Substitutions in a nanobody designed against acyl carrier protein

The starting design is a nanobody that rests its CDR2 and CDR3 loops on an acidic, largely helical face of the target, acyl carrier protein. All structures and outcomes here are computed, so binding is predicted and has not been measured. Residues are numbered sequentially along each chain, not by an antibody scheme.

Target sequence: MAVNKEDVLAQVIRSIKELSYHHIGDKLNVEDPSKLTINDDLWFDELDRIELIMELEEHYEIEIDDEKVEAAVTVGDVVNLVEKLVNELG

Starting nanobody: QVQLVESGGGLVQPGGSLRLSCAASGFTISSYTMGWFRQDPGKEREFVAALLKKGNYPAYADSVKGRFTISRDNAKNTLYLQMNNPKPEDTAVYYCARNARGYLVRDPESYDYWGQGTQVTVSS

Backbone model:
Amino acid sequence: MAVNKEDVLAQVIRSIKELSYHHIGDKLNVEDPSKLTINDDLWFDELDRIELIMELEEHYEIEIDDEKVEAAVTVGDVVNLVEKLVNELG
Amino acid sequence: QVQLVESGGGLVQPGGSLRLSCAASGFTISSYTMGWFRQDPGKEREFVAALLKKGNYPAYADSVKGRFTISRDNAKNTLYLQMNNPKPEDTAVYYCARNARGYLVRDPESYDYWGQGTQVTVSS
Repeated sequence: MAVNKEDVLAQVIRSIKELSYHHIGDKLNVEDPSKLTINDDLWFDELDRIELIMELEEHYEIEIDDEKVEAAVTVGDVVNLVEKLVNELG
Repeated sequence: QVQLVESGGGLVQPGGSLRLSCAASGFTISSYTMGWFRQDPGKEREFVAALLKKGNYPAYADSVKGRFTISRDNAKNTLYLQMNNPKPEDTAVYYCARNARGYLVRDPESYDYWGQGTQVTVSS
């Protein structure tokens, strides 16, 4: 079954909240969270990025290439990558 | 029975080195994300290092990055923490732990089995 971008965005936001300890919640309270940058707006380091990917891989039962994730700049980039991978396998 | 047994602790001089071992039994160590934590009496356990099962990615707390190295020996089913250039603030009881999910490595609640701990004392 295909997924749409709205559902994927909601899941990516949920995954970010689940992985954050205390300081992320307020950063996600914006009009369009898909435009937030992972490094500059969310202050993700390399471990945070790897853990986000592992959570999304588990949730969607997919494998996400680390190189493609390293190219993702924004939350929206992650959403687009996940949507593409899930729909290509479906 | 899953068991984790730490060894190799003791007294070490600043600038020296010490290697901690964690012998695992009841499971294959390479199939799990594994971590090292440390604790002073009366304080919460502090994340030190983890070796993630995904890509064998090593992760370190900022306070030990560049000085400590996590590794494993699959043939011996043993996890290691190489402590180079230890400082007095590294004095603590060190614990080996197995991560239940494979990520959230900084959160001690993500770990389902813990060793008994080994004391490391860095002389001042």

The binder's CDR2 residues L52, Y57 and A59 gather around target L47, while binder K54 reaches target E57 and D66. From CDR3, binder Y103, L104 and V105 cover target L19, L47, E51 and M54, flanked by salt bridges from binder R101 and R106. Substitutions always refer to the binder and are made on the running best, initially this design.

The first design combines Y103G and R106S. Y103 lies against target L19, E51, M54 and E55 and hydrogen-bonds to E58; R106 contacts target Y21 and L47 and forms salt bridges with D45 and D48. The design underperforms by a wide margin in silico. No reliable binding mode emerges, plausibly because a large ring and a complementary charge are removed together.

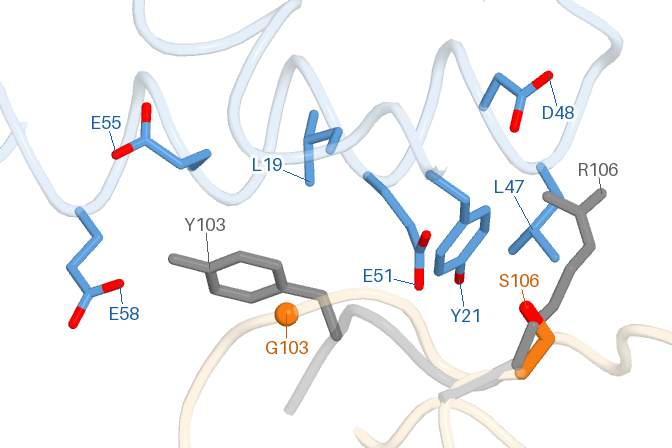
Y103G and R106S overlaid on the earlier pose near target L19, Y21, L47, D48, E51, E55 and E58, with old side chains gray, new ones orange and target residues blue. Dashes in these pictures mark polar contacts in a single prediction; the description keeps to bonds found in a majority of the models.

L52D and R101Q replace a leucine touching target L47 and an arginine paired with target E18 and E58. This pair is expected to reduce affinity sharply. The binder's placement becomes uncertain; a carboxylate beside a hydrophobic patch and the loss of a positive charge could each suit this acidic surface poorly.

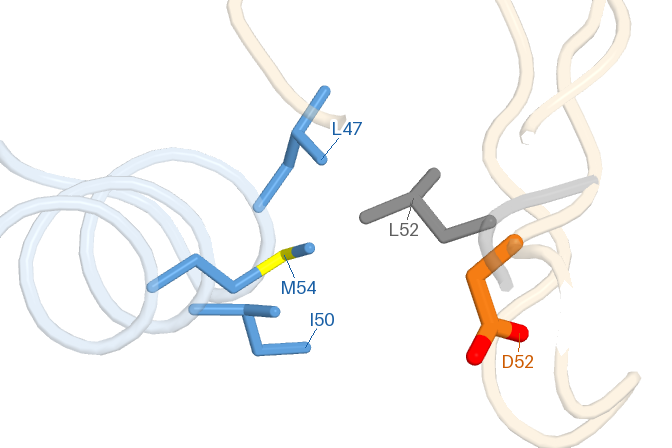
L52D overlaid on the earlier pose, with target L47, I50 and M54.

K53R and G55V alter CDR2 residues that have no consistent contact with the target. The design outperforms the start in silico and becomes the running best. R53 now lies against target M54 and V55 against target D66. Both probably extend the contact surface, although their contributions cannot be separated.

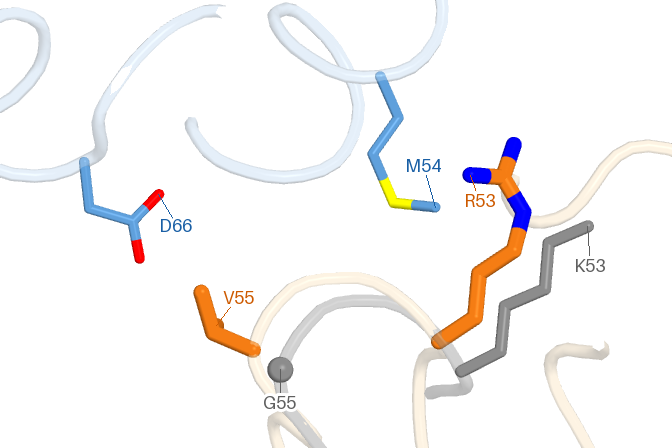
K53R and G55V with target M54 and D66.

T33I changes a CDR1 residue that only grazes target M54, and Y103F removes the hydroxyl from the tyrosine bonded to target E58. The combination is computed to be strongly unfavorable. It yields no dependable pose, which may reflect the missing hydrogen bond, extra bulk at position 33, or both.

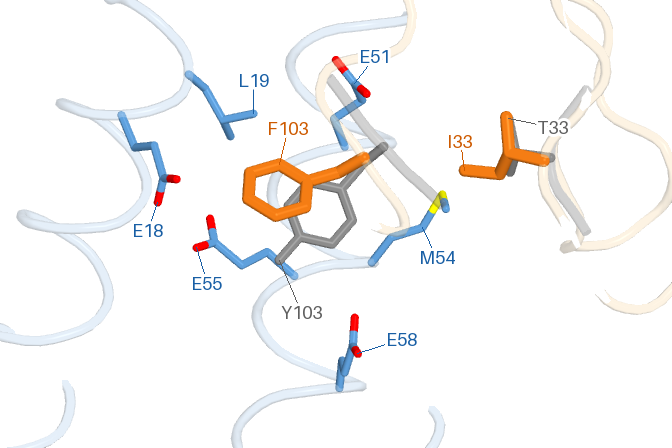
Y103F and T33I with target E18, L19, E51, M54, E55 and E58.

T33R acts on the same lightly engaged threonine, alongside R101K at the arginine paired with target E18. A large drop in affinity is expected. The complex is not confidently placed despite the added positive charge, suggesting that side-chain shape matters as well as charge.

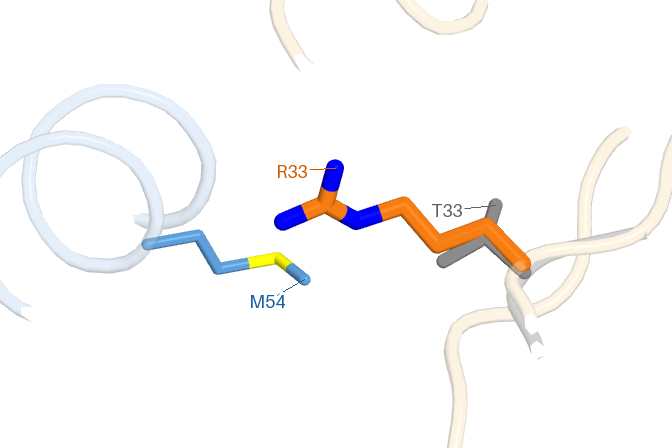
T33R overlaid on the earlier pose, with target M54.

In the next design, A59F enlarges an alanine touching target L47, and Y103I replaces the ring spanning target L19, E51, M54, E55 and E58. It underperforms markedly in silico. F59 reaches target E46, L47 and I50, but I103 keeps only L19 and E51. Binder Y57 trades its contact with target L47 for a hydrogen bond to E46, and binder R101 gains a salt bridge to target E55. The new contacts apparently fail to offset the lost coverage.

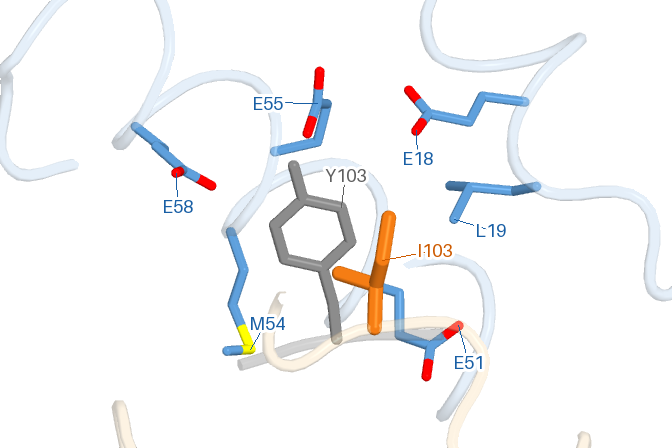
Y103I with target E18, L19, E51, M54, E55 and E58.

Y57H exchanges the ring covering target E46, L47 and I50, while D107H changes a CDR3 residue with no regular partner. The result is computed to be highly unfavorable. H57 retains only target I50. Although H107 meets target Y21 and binder V105 gains contact with target E51, binder R53 leaves target M54 and binder Y103 loses its hydrogen bond. The smaller, more polar ring probably covers the hydrophobic patch less well.

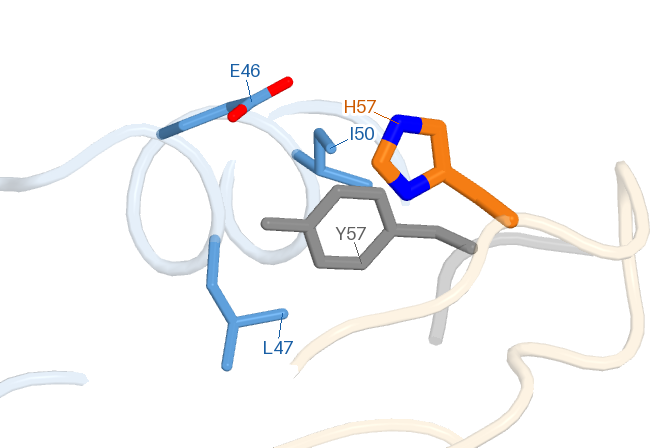
Y57H with target E46, L47 and I50.

K54H is paired with Y57S, again at the tyrosine over target L47. K54 runs along target I50, I53 and M54, forms salt bridges with E57 and D66, and hydrogen-bonds to the I64 backbone. These substitutions are expected to reduce affinity greatly. No convincing pose remains, perhaps because histidine lacks lysine's reach and reliable charge, while serine offers little packing surface.

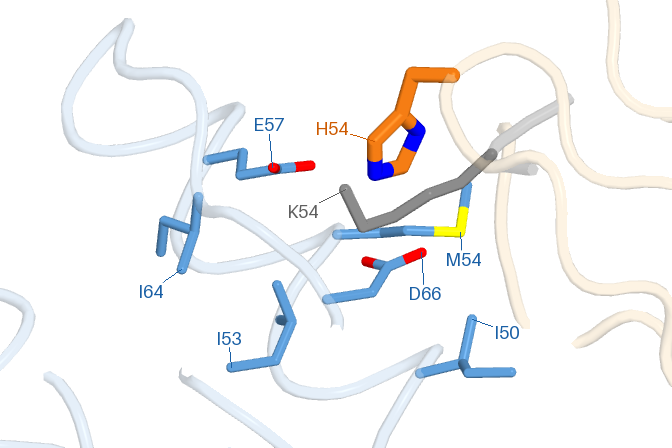
K54H with target I50, I53, M54, E57, I64 and D66.

R101E reverses the charge facing target E18, and Y103K replaces the tyrosine bonded to target E58. In silico, this design heavily underperforms the running best. E101 merely brushes target E58, and K103 does the same at target E51. Charge repulsion and the loss of aromatic packing are both plausible causes.

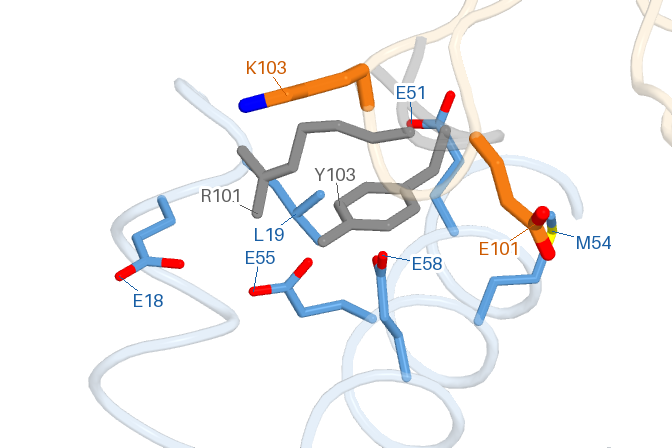
Y103K and R101E with target E18, L19, E51, M54, E55 and E58.

L104R and D107P both lie in CDR3, where L104 touches target L19 and bonds through its backbone to E51, and D107 has no steady partner. The pair is expected to enhance affinity and is carried forward. R104 hydrogen-bonds to the backbone of target E18, while P107 makes no lasting contact. In CDR2, L52 gains target I50, R53 forms a salt bridge with target E57, and the V55 backbone bonds to target D66. Meanwhile, binder R101 loses target E18, and binder Y103 loses target E51 and its bond to E58. A more positive and perhaps stiffer loop may suit the acidic surface.

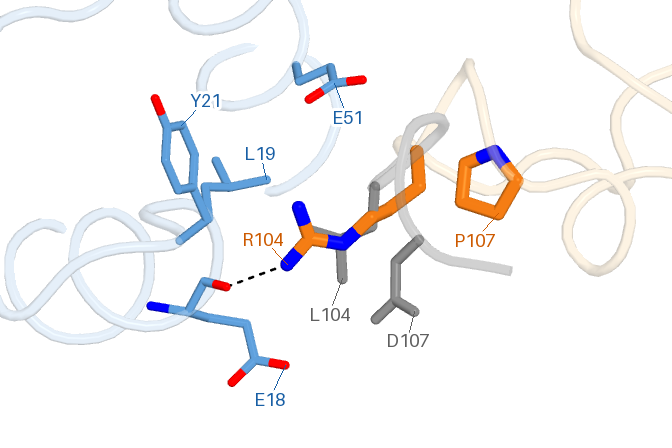
L104R and D107P with target E18, L19, Y21 and E51.

I29F in CDR1 and E109A in CDR3 change residues that do not steadily touch the target. The design is computed to be favorable and becomes the running best. Neither new residue engages the target, but binder R53 and R101 both form salt bridges with target E58, while binder Y103 withdraws from target L19, M54 and E55. The effect seems indirect, possibly arising from loop shape or the removal of another negative charge.

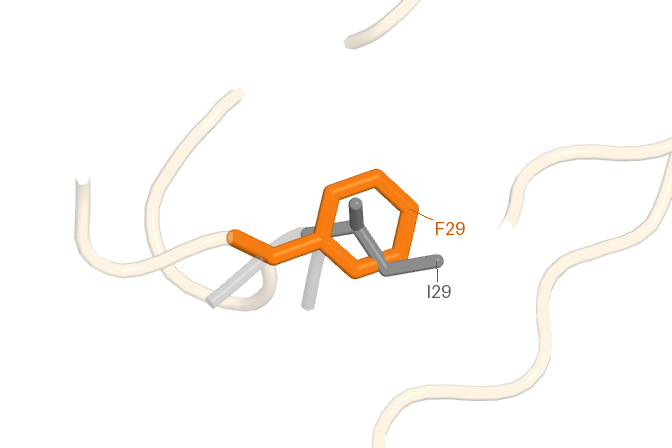
I29F, with no target residue close enough to be drawn.

L52Y and Y57W enlarge the leucine on target L47, I50 and M54 and the tyrosine on target E46, L47 and I50. Affinity is expected to fall steeply. The binder has no well-defined position, suggesting that this patch cannot accommodate both larger rings.

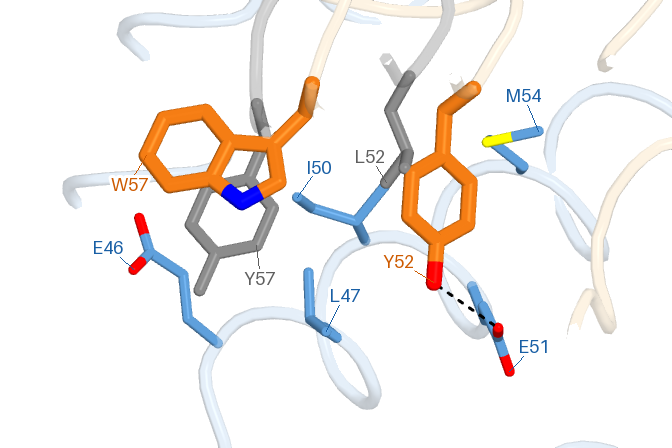
L52Y and Y57W with target E46, L47, I50, E51 and M54.

V55I extends a valine that contacts target D66, V69 and E70, and R106Y replaces an arginine that by now touches only target L47. The design underperforms in silico. I55 keeps the valine's contacts and adds target I50, Y106 stays on target L47, and binder R101 loses its packing against target E58. These contacts do not clearly explain the decline.

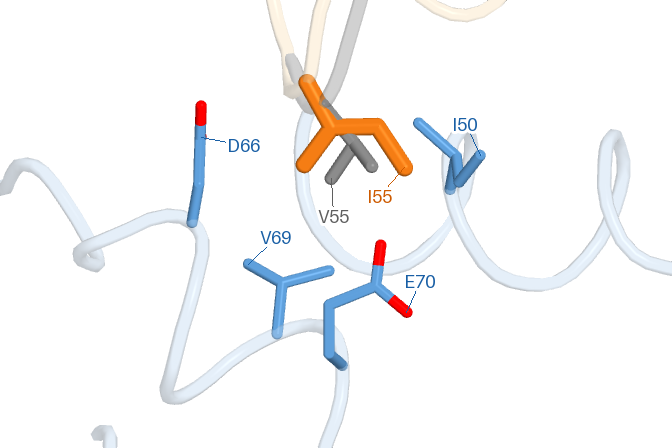
V55I with target I50, D66, V69 and E70.

K54R and V55K change neighbors in CDR2. K54 contacts target I50, M54, V69, E57 and the I64 backbone, while V55 sits against target D66, V69 and E70. The pair is computed to be very unfavorable. No trustworthy pose is found, so a close fit probably matters more here than additional charge.

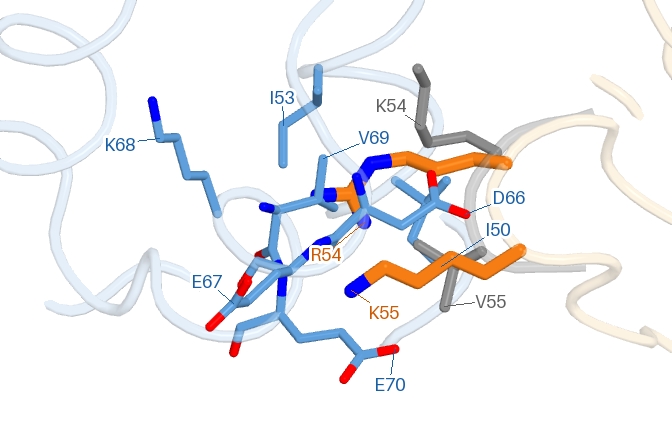
K54R and V55K overlaid on the earlier pose, with target I50, I53, D66, E67, K68, V69 and E70.

T33A trims the threonine at the edge of target M54, and Y57F removes the hydroxyl from the ring on target E46, L47 and I50. The design underperforms severely in silico. Its placement is uncertain, and the earlier contacts offer little explanation. Threonine may support the loops, or the tyrosine hydroxyl may matter.

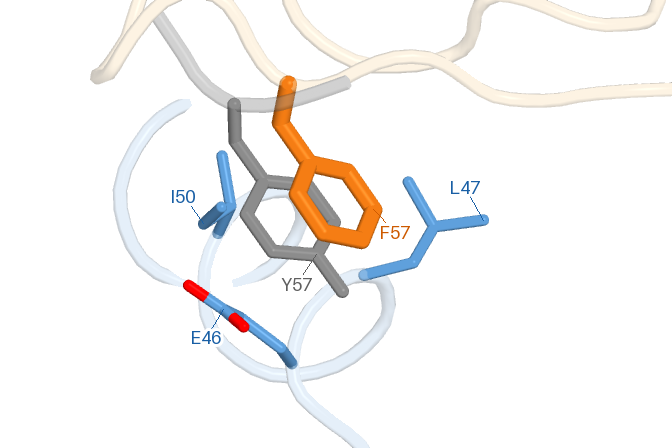
Y57F with target E46, L47 and I50.

G102Q adds a side chain where glycine skims target E55 and E58, and R106L replaces the arginine on target L47. Affinity is expected to stay about the same, and the running best is retained. Q102 finds no stable partner, and L106 only brushes target L47 and E51. Binder Y103 regains target L19, M54 and E55 while binder R101 loses its packing on target E58, so gains and losses may cancel.

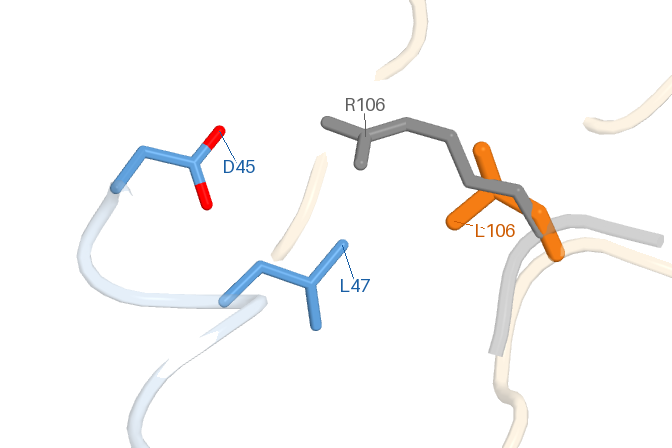
R106L with target D45 and L47.

The best design overall carries I29F, K53R, G55V, L104R, D107P and E109A. It far outperforms the start in silico, and its interface is predicted with confidence.

Final nanobody: QVQLVESGGGLVQPGGSLRLSCAASGFTFSSYTMGWFRQDPGKEREFVAALLRKVNYPAYADSVKGRFTISRDNAKNTLYLQMNNPKPEDTAVYYCARNARGYRVRPPASYDYWGQGTQVTVSS

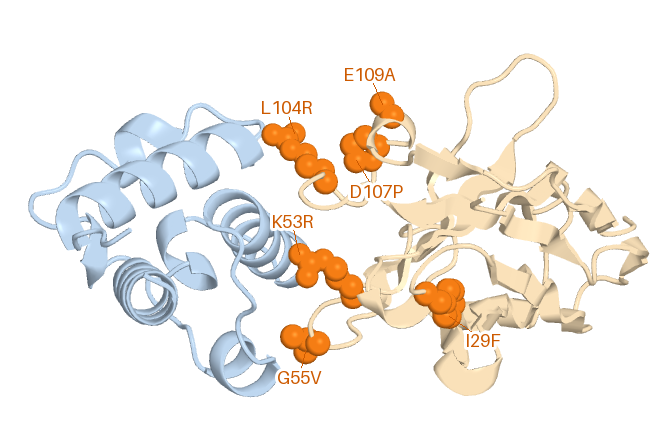
The whole final complex, with the target pale blue, the binder pale orange and side chains that differ from the start as orange spheres.

The predictions favor a binder that covers the hydrophobic patch of target L47, I50 and M54 and meets the surrounding acids with well-placed positive charges. Binder L52, Y57, A59 and V105 supply the packing. Binder R53, K54 and R101 pair with target E57 and E58, with lysine at 54 also reaching the target I64 backbone. A compact valine at binder position 55 fits against target D66, V69 and E70, and binder R104 ends up against target L19, Y21 and E51, hydrogen-bonding to Y21. Removing acidic side chains at binder positions 107 and 109 accompanies predicted gains, and position 106 can accept leucine, at least alongside Q102.

The predictions argue against new acidic residues at the interface, larger rings over target L47, and positive charge added without regard to fit. They also favor keeping binder T33, K54, Y57 and R101, as well as Y103, although that tyrosine was varied only before its contacts receded. Because every substitution has a partner, these preferences are inferences from pairs, and none is established for a single position.